User: The target is an addiction module antidote protein of the HigA family, from Acidobacteriota.

Target sequence: MVMQEGNIQRRVRPTHPGAVLRHMLEELTTDERDQFATLTPKELAKRLGVPARAINELIHERRAMTADMAIRLSRVFKTTPDIWMNLQKAVDLWDAAQANKNQYAKLRPIAA

Starting nanobody, numbered sequentially along the chain: EVQLVESGGGLVQAGGSLRLSCVASGITSLGFFMAWYRQPPGNERDWVATIIGGDELYADSVKGRFTVSRDNAKNTLYLQMNSLEPEDTATYYCWDLKHQIWGQGTLVTVSS

Backbone model:
């Protein structure tokens, strides 16, 4: 079940996929091999065929990872879309659980 | 120059365990985003597990049985595989996003 990823009594919010992307861009900018001299959010947006605002909002965690963006990123970074979508799913479940904890605690399983 | 070398594969009976290693050479540090993939005989490469900083993600088919980890001092990524099944038979590859390189693979054969 998806609830198992890092959800065993988590005390902190799961890492947002935008934060992952931000860290990756930071690492690529400091690559000692110079293959990706500087991969700015603007340059990444150009390679992805999306507006720069979409990348900037994503890396600042103001925009959710969508399936469309996950597929685009996976083509460029040779990841699978599942990785990006699972990160977003974990954040969404955490955020919902925090916001509605008392409401969810009242729900009971359907009897056998 | 920059290389990932997987090791630890072999023949194991169902229910058994193996620990795979992926050693990076020619670099000073592993990337933030590292992954394991596998390619079953005659099939495409499938995602298995990803480690992103301190977060771990797993494909549904391996959750609870496989654990990914890293040792940055040794530039090594690990995959602990428990409760192996014949369907886990594949060549296993590690992947480093920062350097955008694959290893050459290590074969795991799980016999019934």
């Amino acid at each position: 079940m998806v609830m198992q990823e890092g959800n065993i009594q988590r005390r902190v919010r799961p890492t947002h996929p935008g934060a992952v992307l931000r860290h990756m861009l930071e690492e690529l900018t400091t690559d000692e091999r110079d293959q990706f001299a500087t991969l700015t959010p603007k340059e990444l947006a150009k390679r992805l065929g999306v507006p720069a605002r979409a990348i900037n909002e994503l890396i600042h965690e103001r925009r959710a990872m969508t399936a469309d963006m996950a597929i685009r990123l996976s083509r460029v970074f040779k990841t699978t879309p599942d990785i990006w979508m699972n990160l977003q799913k974990a954040v969404d479940l955490w955020d919902a659980a925090q916001a509605n904890k008392n409401q969810y605690a009242k729900l009971r399983p359907i009897a056998a | 120059e920059v290389q990932l070398v997987e090791s630890g594969g072999g023949l194991v009976q169902a229910g058994g365990s193996l620990r795979l290693s992926c050693v990076a050479s020619g670099i000073t540090s592993l990337g933030f985003f590292m992954a394991w993939y596998r390619q079953p005989p005659g099939n495409e490469r499938d995602w298995v597990a990803t480690i992103i900083g301190g977060d771990e993600l797993y494909a549904d088919s391996v959750k609870g049985r496989f654990t990914v980890s890293r040792d940055n001092a040794k530039n090594t990524l690990y995959l602990q595989m428990n409760s192996l099944e014949p369907e886990d038979t594949a060549t296993y590859y590690c992947w480093d996003l920062k350097h955008q390189i694959w290893g050459q693979g290590t074969l795991v054969t799980v016999s019934s």

Advisor: All structures and binding effects here are inferred by computation, not measured.

User: What does F33M/I52V do to the nanobody?

Advisor: This mutant is a better predicted binder and becomes the current lead. In CDR1, Phe33 rests against target Val20, Thr79 and Ile83, while Met33 trades Thr79 for target Trp84. In CDR2, Ile52 packs against target Val20 and Leu87, which the smaller Val52 only grazes. Binder Tyr37 also gains a hydrogen bond to target Thr80. Flexible methionine may fit this largely hydrophobic patch more easily, but the paired swaps cannot be credited separately here.

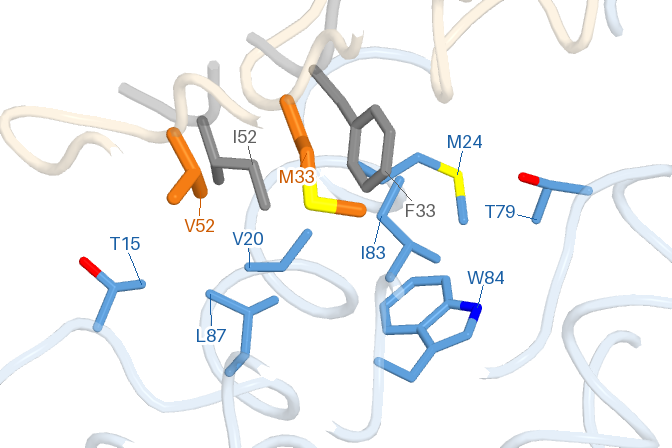
F33M/I52V, with old side chains gray, new ones orange and target residues, including Val20, Ile83, Trp84 and Leu87, blue. Throughout, dashed lines are the polar contacts of just the one model drawn; only those that persist from model to model count as bonds in the text.

User: What about M33Y?

Advisor: It is a poorer predicted binder than the current lead. Of Met33's target partners, Val20, Ile83 and Trp84, tyrosine keeps only Ile83, and binder Tyr37 loses its hold on target Thr80. A rigid ring with a polar tip probably fits this patch badly.

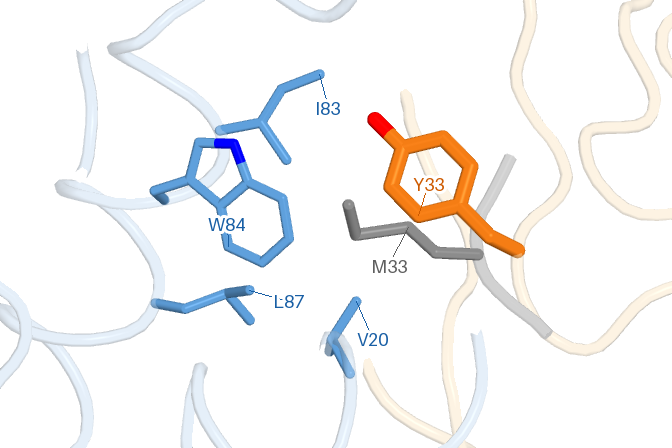
M33Y beside target Val20, Ile83 and Trp84.

User: How does F32L/W95G fare?

Advisor: The result is a far poorer predicted binder. In the lead, Phe32 of CDR1 lies against target Thr15, Val20 and His23, and Trp95 of CDR3 against target Phe77, Thr79 and Ile83. The mutant cannot be placed reliably, so its contacts are unknown. Removing both aromatics plausibly costs too much packing, though neither swap is isolated.

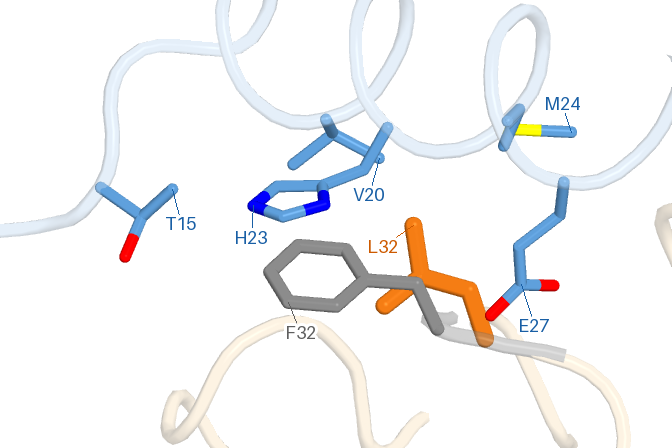
F32L beside target Val20, His23 and Glu27.

User: And F32W/L97I?

Advisor: That pair makes a poorer predicted binder. Binder Trp32 keeps target Val20, His23 and the backbone hydrogen bond to Glu27, exchanging Thr15 for Ala19. In CDR3, Leu97 meets target Met24, Phe77 and Trp84, whereas Ile97 meets Met24 and Thr79. Either the larger ring or the altered branching could be responsible.

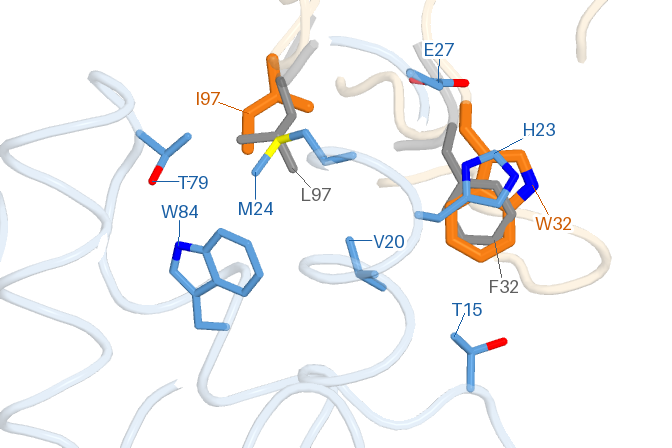
F32W/L97I with target Val20, His23, Met24 and Thr79.

User: What happens with T28I?

Advisor: The mutant is a poorer predicted binder. Thr28 in CDR1 brushes target Asp31 and Arg33, while isoleucine finds no lasting partner, and binder Leu97 loses target Trp84. A hydrophobic side chain may be ill suited beside that charged loop.

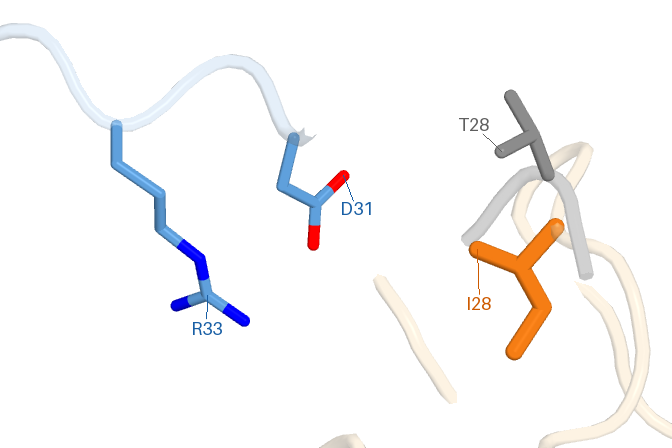
T28I near target Asp31 and Arg33.

User: What does H99R do?

Advisor: Predicted binding is about the same, so the current lead stays. His99 in CDR3 skims target Asp34, and Arg99 skims target Asp31 and Arg33. Despite the nearby acids, arginine forms no salt bridge.

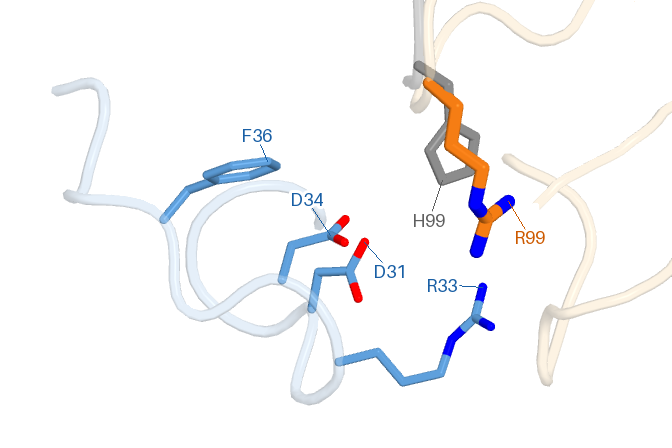
H99R near target Asp31, Arg33 and Asp34.

User: How about L30N?

Advisor: This swap gives a poorer predicted binder. Leu30 in CDR1 has only a glancing contact with target Glu27, and Asn30 has none that persists. Binder Leu97 also loses target Trp84. The effect may be indirect, as the local contacts explain little.

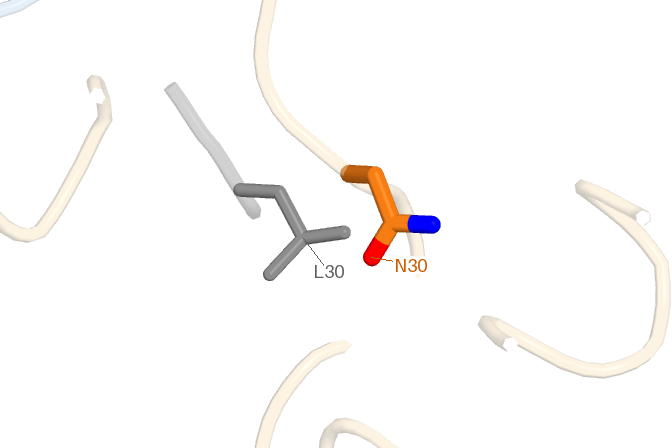
L30N, with no target residue close enough to draw.

User: What comes of D55E?

Advisor: It yields a better predicted binder, which becomes the current lead. Asp55 in CDR2 forms a salt bridge with target Arg10 and hydrogen bonds to the side chain and backbone of target Thr15. Glu55 keeps these and adds packing against target Thr15 and Leu87. Its extra methylene probably supplies contact surface while preserving the charge pairing. Elsewhere, binder Leu57 gains target Ile83, while binder Tyr37 loses its hydrogen bond to target Thr80.

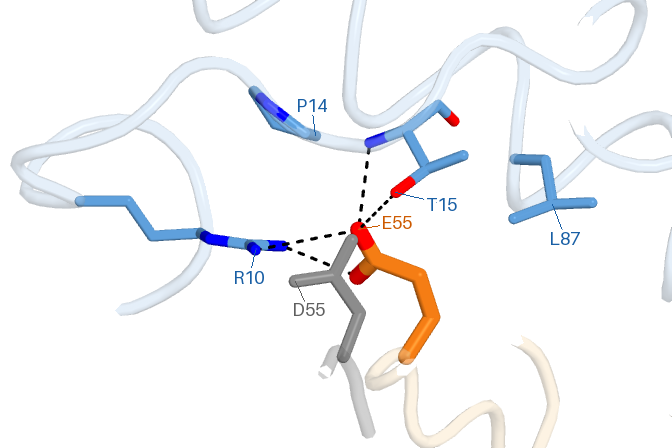
D55E with target Arg10, Thr15 and Leu87.

User: And L97Q?

Advisor: This mutant is a better predicted binder and takes over as the current lead. Binder Leu97 contacts target Met24 and Phe77; Gln97 keeps only Met24, but binder Trp95 gains target Lys78 and Thr79. Glutamine may let CDR3 settle more favorably, since its own contacts do not explain the gain.

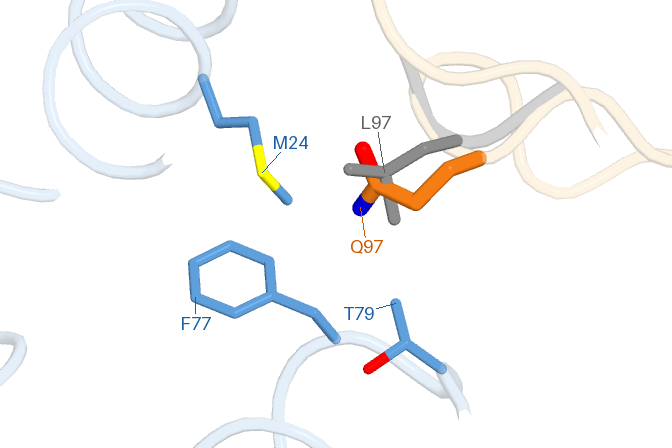
L97Q with target Met24, Phe77 and Thr79.

User: What is the effect of E56L?

Advisor: It is a comparable predicted binder and is not kept. Neither side chain at this CDR2 position engages the target, and binder Tyr37 loses its packing against target Thr80 without evident cost.

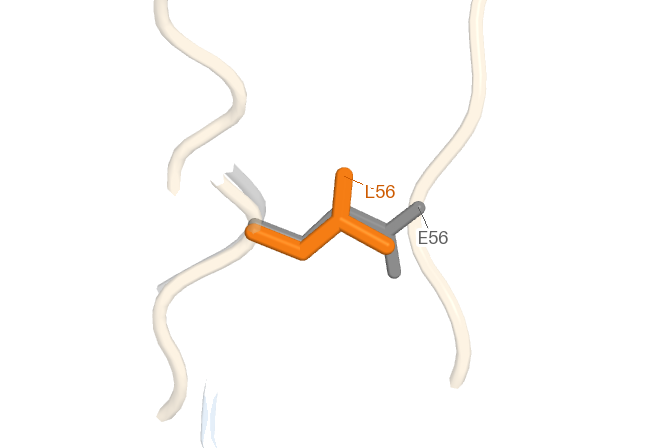
E56L, with no target residue within drawing range.

User: What if M33F restores the starting residue?

Advisor: The reversal is a poorer predicted binder. Both side chains meet target Met24, Thr79 and Ile83. However, binder Leu57 loses target Asn86 and binder Trp95 loses target Thr79, even as binder Gln97 gains target Phe77. This single swap supports methionine in the current lead, perhaps because a stiff ring disturbs neighboring packing.

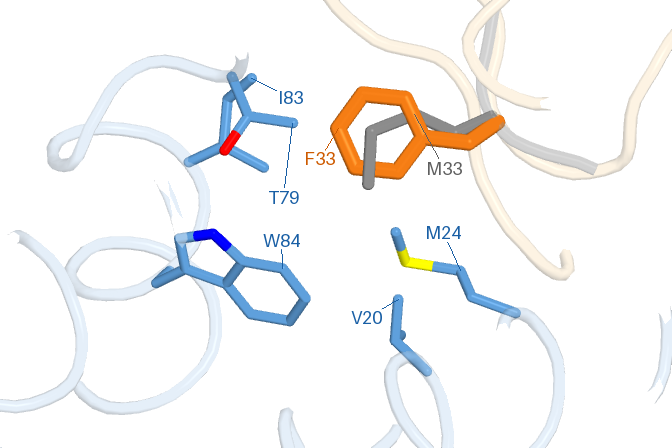
M33F with target Met24, Thr79 and Ile83.

User: How does T50V/K98D turn out?

Advisor: It is a much poorer predicted binder. In the lead, Thr50 of CDR2 touches target Ile83, and Lys98 of CDR3 lies along target Glu27 and Asp31. No dependable arrangement emerges for the mutant. Aspartate could be repelled by those acids, but the loss of threonine's hydroxyl may also matter.

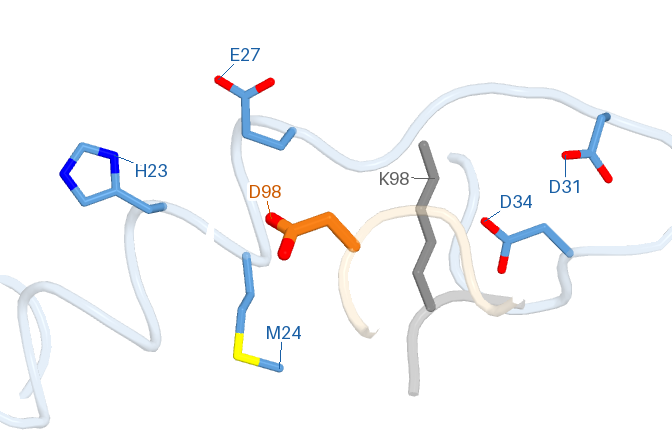
K98D near target Glu27, Asp31 and Asp34.

User: What about L57Y?

Advisor: This swap produces a far poorer predicted binder. Leu57 in CDR2 nestles against target Ile83, Asn86 and Leu87. Tyr57 instead meets target Leu87 and Ala90 and hydrogen bonds to target Asn7. The nanobody shifts, and its Trp47 and Thr50 both lose target Ile83. The ring seems too bulky for leucine's place on this helix, and new hydrogen bonds do not compensate.

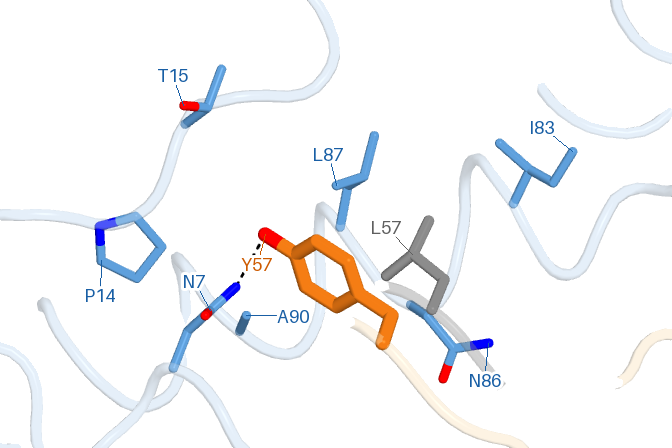
L57Y with target Asn7, Ile83, Leu87 and Ala90.

User: And G26R/G31L?

Advisor: The mutant is neither a better nor a poorer predicted binder, so the lead stands. In CDR1, position 26 has no stable target contact either way, and Leu31 loses glycine's faint touch on target Glu27. Binder Phe32 loses its backbone hydrogen bond to that glutamate, possibly offset by binder Gln100 reaching target Lys78.

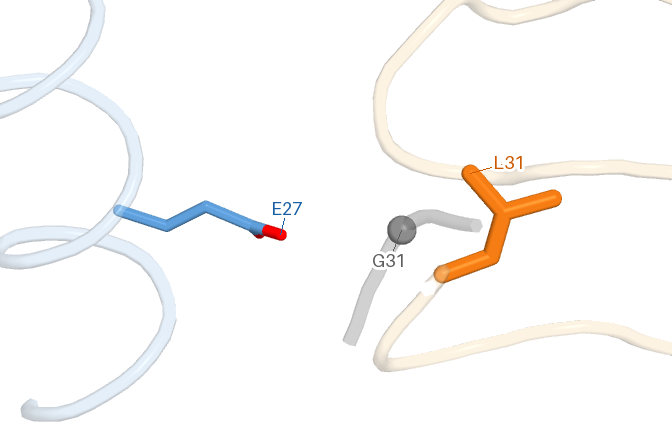
G31L near target Glu27.

User: What does T28S do?

Advisor: It leaves predicted binding essentially unchanged and is not carried forward. Binder Thr28 has no persistent partner in this lead, and serine only grazes target Glu32 and Arg33. Unlike isoleucine, it stays small and polar, which may explain the tolerance.

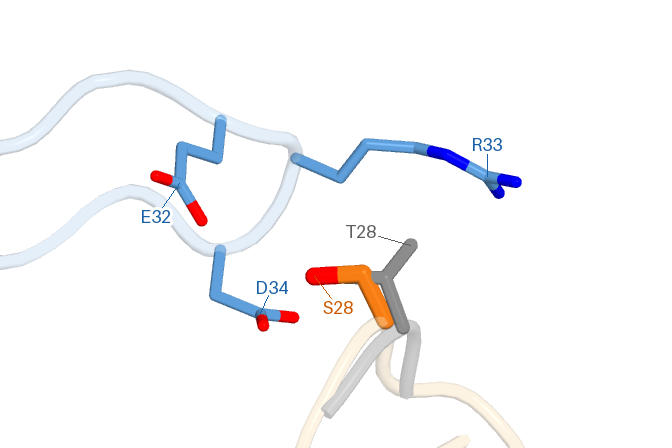
T28S near target Glu32, Arg33 and Asp34.

User: How does G54P compare?

Advisor: It is an equivalent predicted binder, and the lead stays. Gly54 in CDR2 makes no sustained contact, and proline just reaches target Thr15. The loop apparently accepts the added rigidity without benefiting.

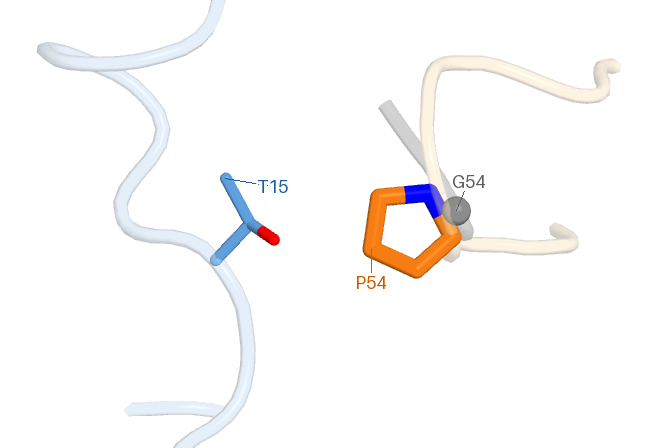
G54P beside target Thr15.

User: What happens with G26E?

Advisor: Predicted binding remains level, so the swap is not adopted. Neither residue engages the target. Elsewhere, binder Gln97 gains a hydrogen bond to the backbone of target Phe77 and binder Gln100 meets target Lys78, while binder Trp95 loses target Thr79.

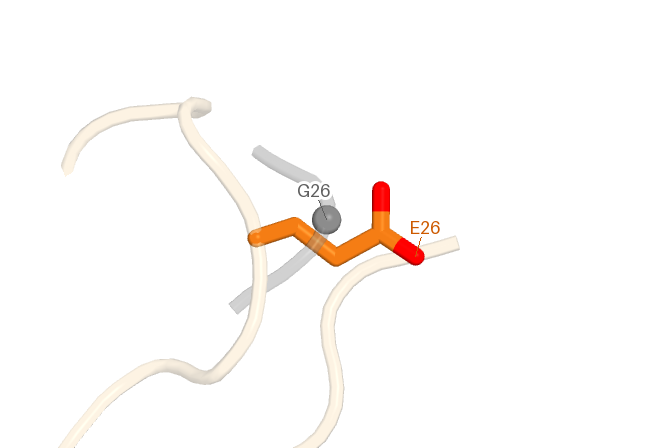
G26E, with no target residue near enough to show.

User: How about M33L/W95L?

Advisor: Together they make a poorer predicted binder. Binder Met33 packs against target Met24, Thr79 and Ile83, which Leu33 only brushes. Binder Trp95 covers target Lys78 and Thr79, whereas Leu95 scarcely reaches Lys78. Both leucines may lack the necessary reach, though their effects cannot be separated.

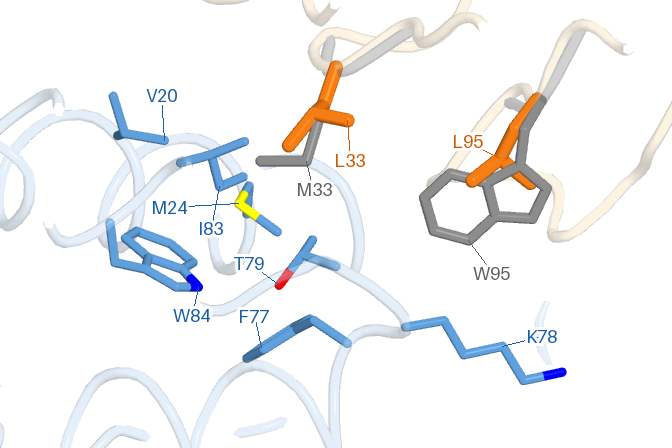
M33L/W95L with target Met24, Lys78, Thr79 and Ile83.

User: And G26Q/L57F?

Advisor: This is a far poorer predicted binder. Binder position 26 remains unengaged, and Phe57 keeps leucine's target partners Ile83, Asn86 and Leu87. Yet binder Met33, Tyr37 and Trp47 lose target Ile83, Thr80 and Asp82, respectively. Given L57Y and the tolerated swaps at 26, the ring is the likelier cause, although it is not tested alone.

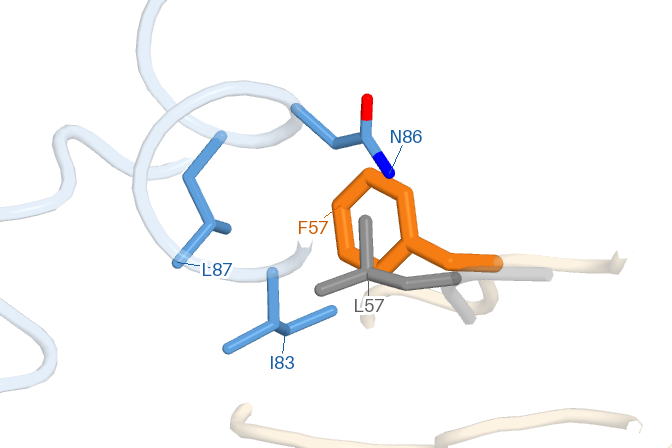
L57F with target Ile83, Asn86 and Leu87.

User: Which design comes out best overall?

Advisor: The current lead, F33M/I52V/D55E/L97Q, which is a far better predicted binder than the starting nanobody and has a confidently modelled interface.

Its sequence: EVQLVESGGGLVQAGGSLRLSCVASGITSLGFMMAWYRQPPGNERDWVATIVGGEELYADSVKGRFTVSRDNAKNTLYLQMNSLEPEDTATYYCWDQKHQIWGQGTLVTVSS

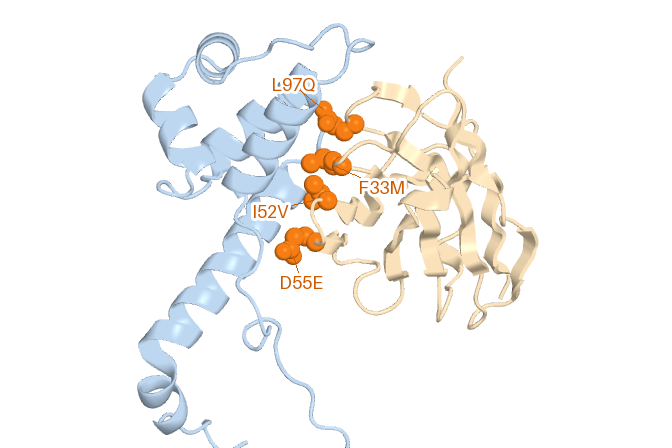
The whole final complex, with the target pale blue, the binder pale orange and side chains that differ from the start as orange spheres.

User: What does this target want from a binder?

Advisor: The predictions favor closely fitted packing across the target helices bearing Val20, Met24, Ile83 and Leu87. On the binder, that means aromatic Phe32, flexible Met33 and aliphatic Leu57, supported by Thr50, Val52 and framework Tyr37 and Trp47. In CDR3, they favor a broad Trp95 against target Lys78 and Thr79, with glutamine over leucine at 97.

Around that core, they favor complementary charge: binder Glu55 pairing with target Arg10 while hydrogen bonding to target Thr15, and probably binder Lys98 beside target Glu27 and Asp31. Binder positions 26, 31, 54, 56 and 99 tolerate the swaps tried without gain.

The predictions disfavor aromatic rings at binder positions 33 and 57, isoleucine at 28 and asparagine at 30. On the evidence of paired swaps only, they also argue against shrinking binder Phe32 or Trp95, or placing an acid at 98.